Q: The target is a DUF551 domain-containing protein from a marine sediment metagenome, possibly just one domain of it.

Target sequence: MEGLITGRVVHYVMSAADVSEIRRNRDRGRPDPESPGFTGNEVKEGDHVPAMVVCVFDTPGDLQAPGMVNLTCFLDGHDTHWATSRKYGLEGEPLTWHWIERDDG

Starting minibinder sequence: SEEEEREAARVEFSEQVDSILKDAPEGLSEEELVEGVMKLAKTPAFKYQLRVLSEDEIREVARERVRRALAKRAQ

Backbone model:
Amino acid sequence: MEGLITGRVVHYVMSAADVSEIRRNRDRGRPDPESPGFTGNEVKEGDHVPAMVVCVFDTPGDLQAPGMVNLTCFLDGHDTHWATSRKYGLEGEPLTWHWIERDDG
Amino acid sequence: SEEEEREAARVEFSEQVDSILKDAPEGLSEEELVEGVMKLAKTPAFKYQLRVLSEDEIREVARERVRRALAKRAQ
Repeated sequence: MEGLITGRVVHYVMSAADVSEIRRNRDRGRPDPESPGFTGNEVKEGDHVPAMVVCVFDTPGDLQAPGMVNLTCFLDGHDTHWATSRKYGLEGEPLTWHWIERDDG
Repeated sequence: SEEEEREAARVEFSEQVDSILKDAPEGLSEEELVEGVMKLAKTPAFKYQLRVLSEDEIREVARERVRRALAKRAQ
């Protein structure tokens, strides 16, 4: 896929599975359940978040999985989320990444 | 827990397979689609995500989603 290299920042669409994992990781690290220091602001399914491509894969075969990558997602908080095995999705459905729209000149 | 991690991996992979099958070429049989999913699942791209699942479990997910996808195409 043209332009797909490690270090590129894209948008990623959070799935329910992503949200659950983020919550679990944040809860595990919280020493006090009433601590607002907590790790970060809530993440919801369907949220579009900035993510950096940290690995690019080849996916041979008859099935199309375009732009297969691992991503580091930058959360609104003190943590990141490692989203593995994610494909390109032009329609912006959960579990996919897409190019950041740059119609700003 | 390990059991929670395994269930999460099954759910996540099921969703990814559904997304992949949505755009799969027409005319492939159930076995061809399952083989295609298994080939993807064995690539480095899926190594970490599927680390907690056995090959049998991965194939079970693949076949389940393939059968569901083919049933939808027949409607």

A: All structures and binding outcomes here come from computation, not measurement.

Q: The first step puts glutamate in place of the binder's Leu40 and phenylalanine in place of its Tyr48. Leu40 rests against the target's Thr59, Leu63 and Ala65, and Tyr48 against its Trp82. What happens?

A: The pair is predicted to weaken binding, so the starting design remains the template, the best so far. Phe48 still meets Trp82, but Glu40 trades the leucine's contacts for a backbone hydrogen bond and packing with target Gln64. Losing nonpolar packing may be the cost, though the replacements are not separated.

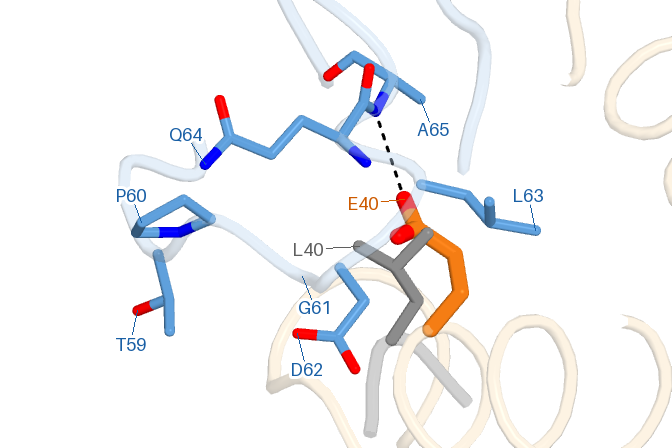
Glutamate in place of Leu40 beside target Thr59, Leu63, Gln64 and Ala65, with the old side chain gray, the new one orange and target residues blue. Dashes in these pictures mark polar contacts in a single prediction; the text follows the consensus of the predictions, so the two can differ.

Q: What about aspartate in place of Glu5, alanine in place of Val11 and serine in place of Thr43? Only Thr43 reaches the target, grazing Pro60.

A: This design ranks higher and becomes the template. Ser43 settles against Pro60, Asp5 brushes target Arg24 and Arg28, and Ala11 makes no lasting contact. A smaller residue may let the binder's loop sit closer, but any of the three could contribute.

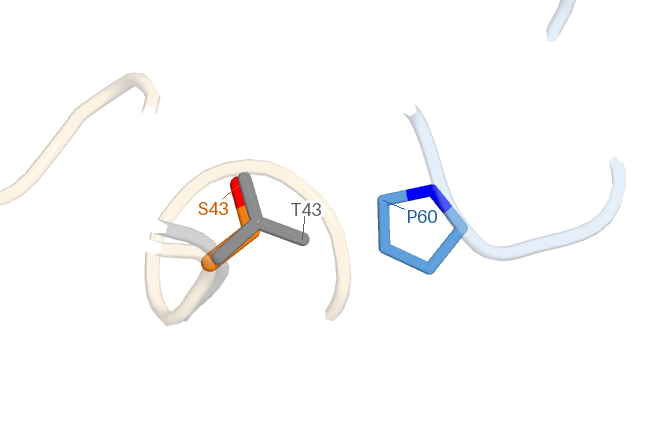
Serine in place of Thr43, with target Pro60.

Q: Next come isoleucine in place of Gln16 and histidine in place of Tyr48. Gln16 hydrogen-bonds to the backbone of target Ser85 and touches Leu95, while Tyr48 leans on Trp82.

A: Predicted binding is essentially unchanged, and the template stays. Ile16 keeps Leu95 without the hydrogen bond, and His48 keeps Trp82. That bond may be dispensable, or opposing effects may cancel.

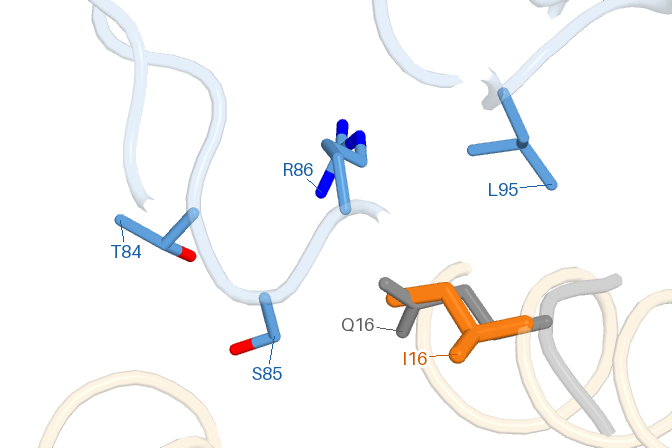
Isoleucine in place of Gln16, with target Thr84, Ser85, Arg86 and Leu95.

Q: Suppose we take serine in place of Glu15, proline in place of Ala45 and leucine in place of Phe46? On the target, Glu15 contacts Leu95 and the Ala17 backbone. Ala45 touches Phe57 and Met68 and makes a backbone hydrogen bond to Ser85, and Phe46 lies against Met68 and Ser85.

A: They are predicted to destabilize the complex severely and are dropped. No reliable binding arrangement emerges. Proline restricts the backbone and lacks an amide hydrogen, which could upset the loop, but the other replacements may matter as much.

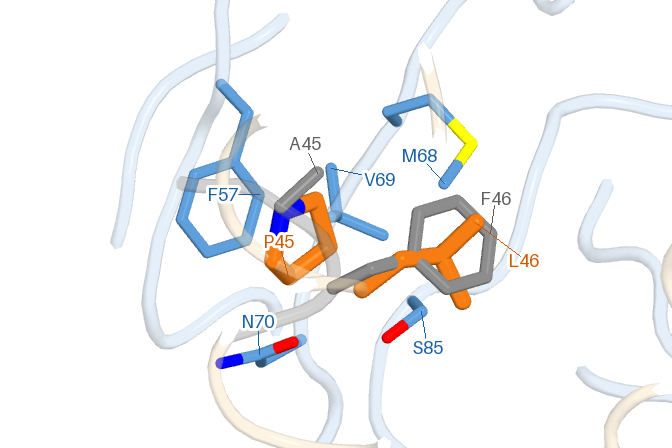
Proline in place of Ala45 and leucine in place of Phe46, overlaid on the earlier pose near target Phe57, Met68 and Ser85.

Q: How about threonine in place of Val37, which touches target Leu63, and glutamate in place of Ser43, which touches target Pro60?

A: The design ranks far lower and is set aside. Thr37 hardly reaches Leu63, and although Glu43 retains Pro60, binder Pro44 loses target Phe57. A hydroxyl beside leucine, or a negative charge near target Asp58, could be unfavorable.

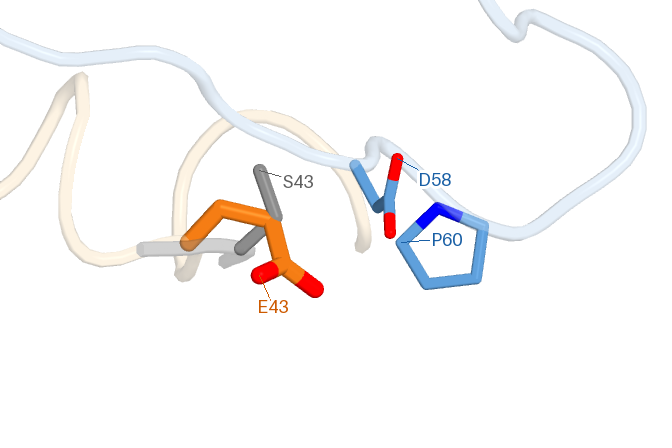
Glutamate in place of Ser43, with target Asp58 and Pro60.

Q: And asparagine alone in place of Tyr48, the residue against target Trp82?

A: It is predicted to impair binding sharply, so tyrosine stays. Asn48 only skims Trp82, probably because it is too short to cover the ring.

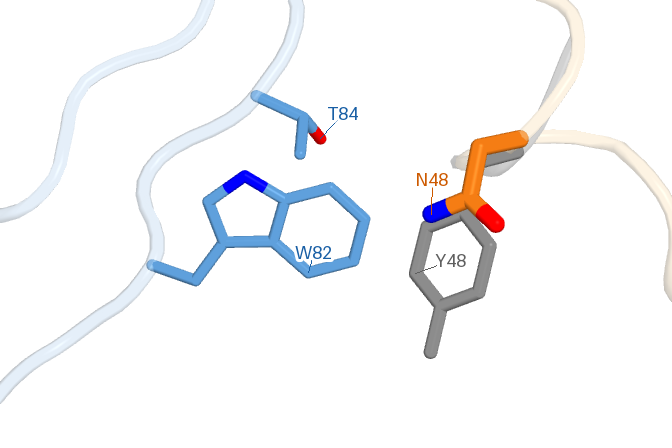
Asparagine in place of Tyr48, with target Trp82 and Thr84.

Q: What does aspartate in place of Glu12 do? The glutamate forms a salt bridge with target Arg86, touches Ala17 and sits near the like-charged Asp18.

A: The result ranks far lower and is not kept. Asp12 holds both Arg86 and Ala17, yet binder Lys39, Leu40 and Gln49 lose contacts. Maintaining the bridge with a shorter side chain may pull the binder out of position.

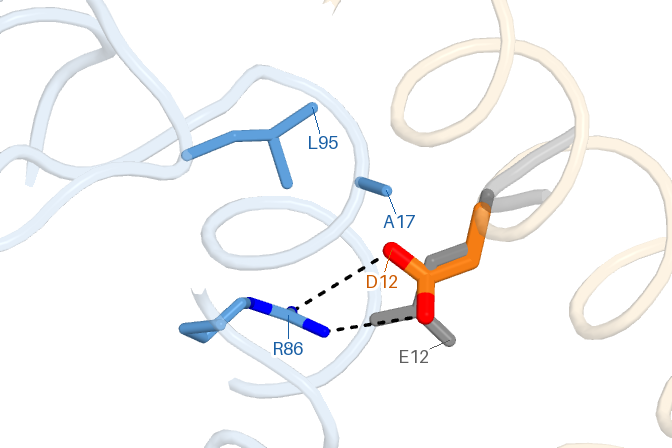
Aspartate in place of Glu12, with target Ala17, Arg86 and Leu95.

Q: What if histidine goes in place of Tyr48, at target Trp82, this time by itself?

A: Binding is predicted to weaken, and the template holds. His48 still meets Trp82, perhaps less fully, while binder Lys39, Leu40 and Gln49 shed contacts. Since histidine with Ile16 was neutral, the isoleucine may have compensated.

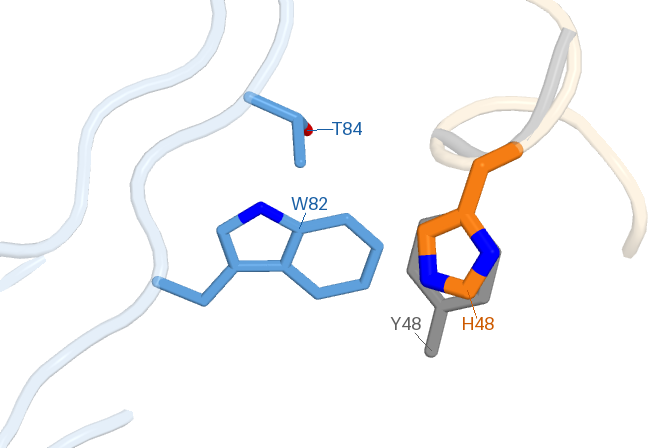
Histidine in place of Tyr48, with target Trp82 and Thr84.

Q: Now take tryptophan in place of Glu12, isoleucine in place of Gly36 and methionine in place of Phe46. On the target, Glu12 pairs with Arg86, Gly36 grazes Leu63, and Phe46 covers Met68 and Ser85.

A: This set is predicted to destabilize the complex greatly and is discarded. The binder cannot be placed with confidence. Tryptophan cannot form the salt bridge and isoleucine may crowd Leu63, but no single cause can be identified.

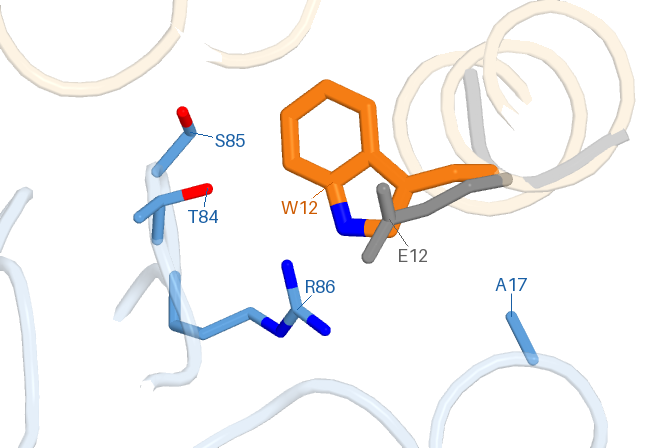
Tryptophan in place of Glu12, overlaid on the earlier pose near target Ala17 and Arg86.

Q: What follows from arginine in place of Leu50 and phenylalanine in place of Ala69? Neither original residue has a steady target contact.

A: Together they are predicted to improve binding, giving a new template. Neither new side chain engages the target, though binder Glu15 gains contacts with target Ser15 and Ala17, and binder Ser19 a backbone hydrogen bond to Lys87. The helices may settle differently, but the contacts offer no direct explanation.

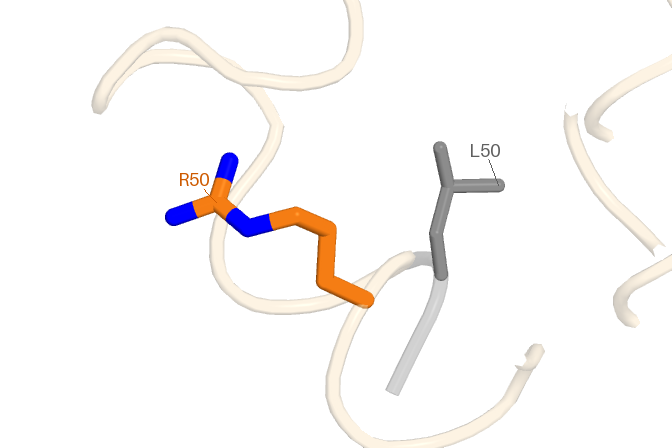
Arginine in place of Leu50, with no target residue near enough to draw.

Q: And glutamine in place of Tyr48, again facing target Trp82?

A: This is predicted to strengthen binding, and Gln48 joins the template. It lies against both Trp82 and target Thr84. Glutamine is longer than asparagine and more flexible than histidine or tyrosine, so reach and fit seem to matter more than an aromatic ring.

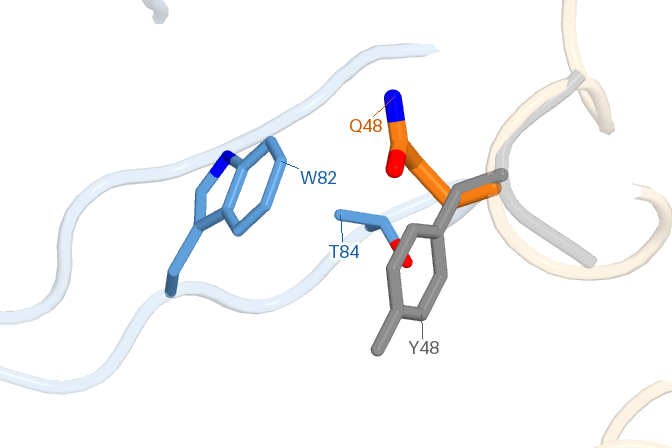
Glutamine in place of Tyr48, with target Trp82 and Thr84.

Q: Consider alanine in place of Glu15, isoleucine in place of Leu33 and leucine in place of Ala45. Glu15 hydrogen-bonds to target Ser15 and the Ala17 backbone, Leu33 brushes Leu63, and Ala45 contacts Phe57 and Ser85.

A: The variant ranks much lower and is left behind. Ala15 loses those hydrogen bonds, and Ile33 remains marginal. Leu45 touches target Cys55 and Phe57, its backbone now bonding to Asn70 instead of Ser85. Extra bulk in the loop and lost anchoring at position 15 may both shift the binder.

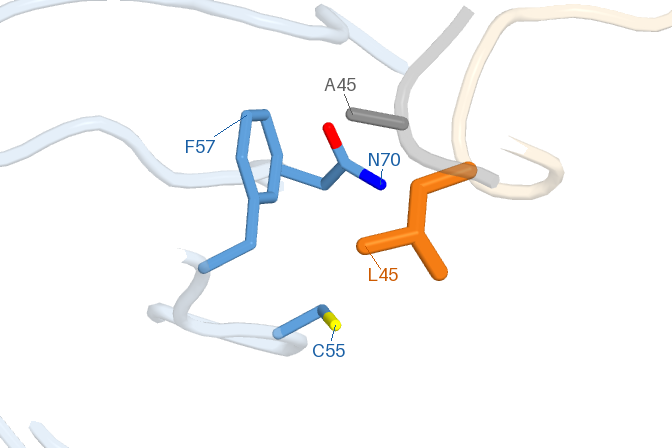
Leucine in place of Ala45 near target Cys55, Phe57 and Asn70, with the old binder overlaid on the new pose.

Q: How do glutamate in place of Ser1, arginine in place of Lys22 and histidine in place of Phe46 fare? Ser1 has no stable contact, Lys22 skims target Glu91 and Glu93, and Phe46 sits on Met68 and Ser85.

A: A large loss of binding is predicted, so none is kept. Glu1 stays clear of the target, Arg22 gains a salt bridge with Glu93, and His46 touches Phe57 and hydrogen-bonds to Ser85 but leaves Met68. The new polar bonds may not repay the lost phenylalanine packing.

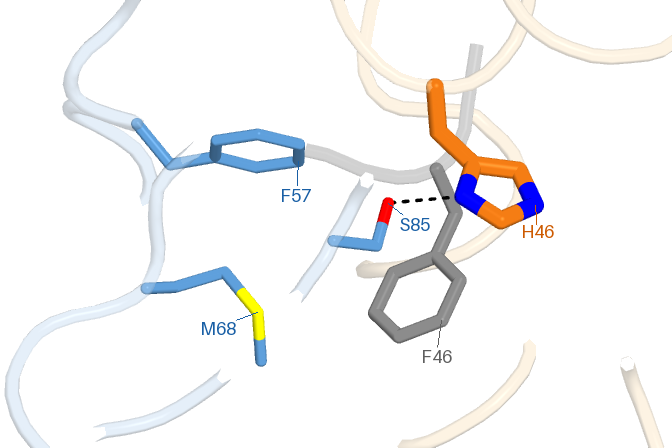
Histidine in place of Phe46, with target Phe57, Met68 and Ser85.

Q: What about glutamine alone in place of Leu40, which nestles among target Thr59, Leu63 and Ala65?

A: It is predicted to impair binding, and leucine stays. Gln40 hydrogen-bonds to the Leu63 backbone but gives up the packing. As with glutamate, a polar tip seems a poor match for this largely nonpolar patch.

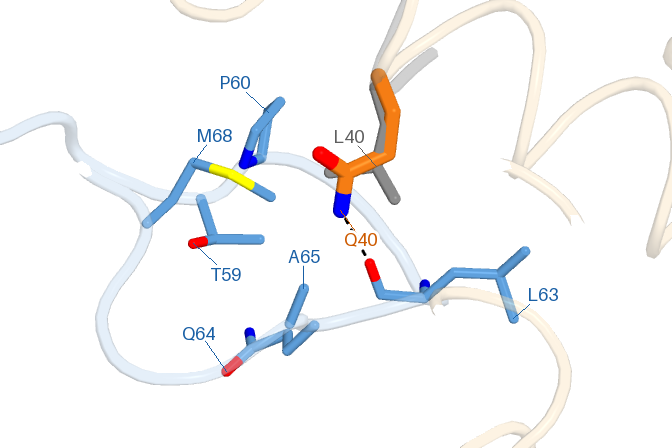
Glutamine in place of Leu40, with target Thr59, Leu63 and Ala65.

Q: Suppose alanine goes in place of Val37, against target Leu63, and arginine in place of Gln49, which hydrogen-bonds to target Ser85?

A: The pair ranks far below the template and is dropped. Ala37 scarcely meets Leu63, Arg49 turns to a salt bridge with target Glu21, and binder Leu40 loses its packing. The new bridge may draw the binder off that patch, or alanine may be too small to hold it there.

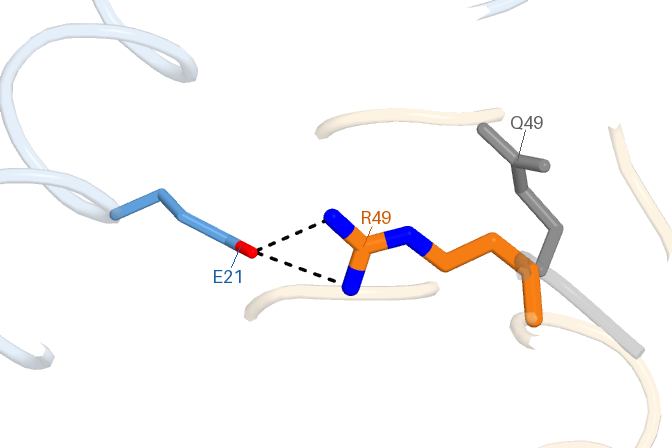
Arginine in place of Gln49 near target Glu21, with the old binder overlaid on the new pose.

Q: Next are glutamine in place of Glu12, valine in place of Gly36 and glutamine in place of Phe46. The originals bridge to target Arg86, brush Leu63, and cover Met68 and Ser85, respectively.

A: The complex is predicted to be strongly destabilized, leaving the template as it is. No dependable pose is found. Removing the charge, adding bulk and losing the aromatic ring are all plausible causes.

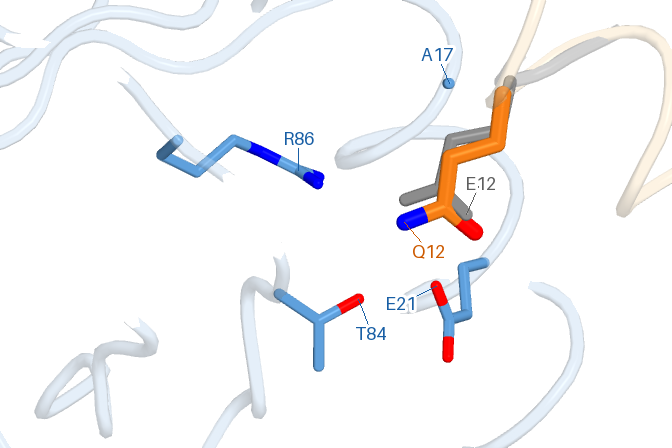
Glutamine in place of Glu12, overlaid on the earlier pose near target Ala17, Glu21 and Arg86.

Q: What of glutamate in place of Asp5, glutamine in place of Ala8 and lysine in place of Glu15? Asp5 now forms a salt bridge with target Arg24, which Ala8 grazes, and Glu15 hydrogen-bonds to target Ser15 and Ala17.

A: These are predicted to weaken binding greatly and are not adopted. The binder's position is left uncertain. Lysine cannot accept hydrogen bonds as glutamate does, which makes it a suspect, though it is not tested alone.

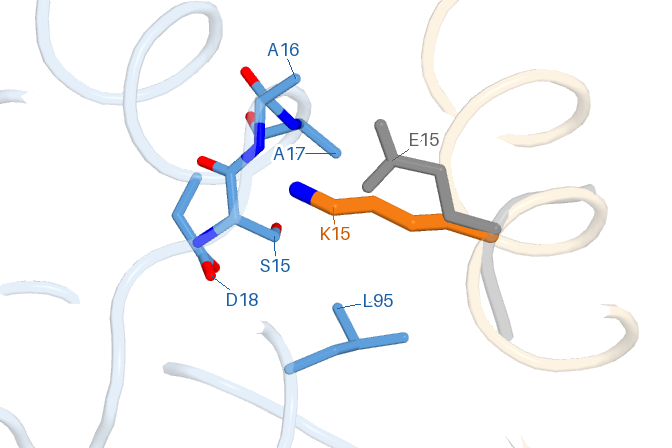
Lysine in place of Glu15, overlaid on the earlier pose near target Ser15, Ala17 and Asp18.

Q: And histidine in place of Gln16, which hydrogen-bonds to the backbone of target Thr84 and Ser85 and touches Leu95?

A: It ranks lower, so glutamine stays. His16 keeps Ser85 and Leu95 and adds target Arg86, but loses Thr84, while binder Leu40 and Gln49 lose contacts. Given that isoleucine was tolerated, the ring's shape may matter more than the missing bond.

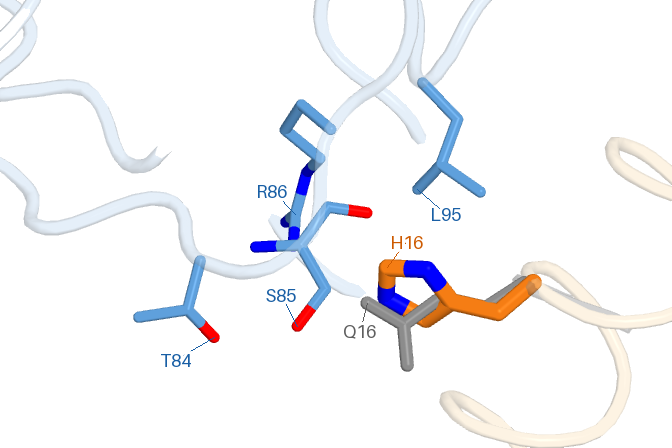
Histidine in place of Gln16, with target Thr84, Ser85, Arg86 and Leu95.

Q: Which design is best overall?

A: The template carrying Asp5, Ala11, Ser43, Gln48, Arg50 and Phe69. It ranks far higher than the start, with a confidently predicted interface.

Final sequence: SEEEDREAARAEFSEQVDSILKDAPEGLSEEELVEGVMKLAKSPAFKQQRRVLSEDEIREVARERVRRFLAKRAQ

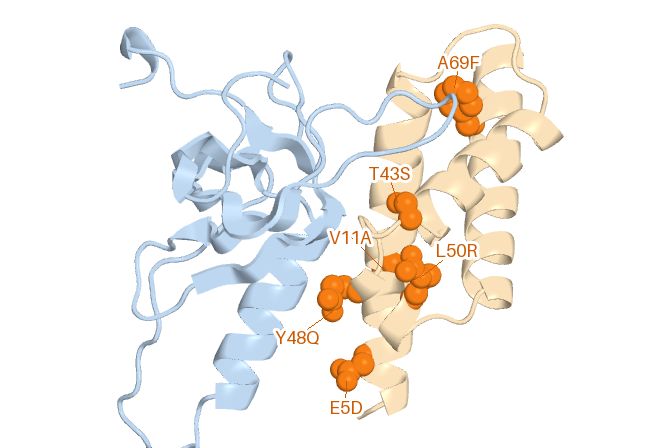
The final complex, with the target pale blue, the binder pale orange and side chains that differ from the start as orange spheres.

Q: What does this target want from a binder?

A: The predictions favor glutamate at binder position 12, reaching target Arg86, leucine at 40 on the Thr59, Leu63 and Ala65 patch, and glutamine at 48 across Trp82 and Thr84. At 16, beside target Ser85 and Leu95, glutamine fits and isoleucine appears tolerated.

With less certainty, since these change only in groups, they favor nonpolar Val37 against target Leu63, small Ser43 and Ala45 at Pro60 and Phe57, and aromatic Phe46 on Met68. The same goes for the binder's Asp5 at target Arg24, its Glu15 at Ser15 and Ala17, and its Gln49 at Ser85.

They argue against shortening position 12, a polar residue at 40, asparagine or histidine at 48, histidine at 16 and, more tentatively, bulk at 36 or 45. New salt bridges and hydrogen bonds are not expected to help when they come at the expense of existing packing.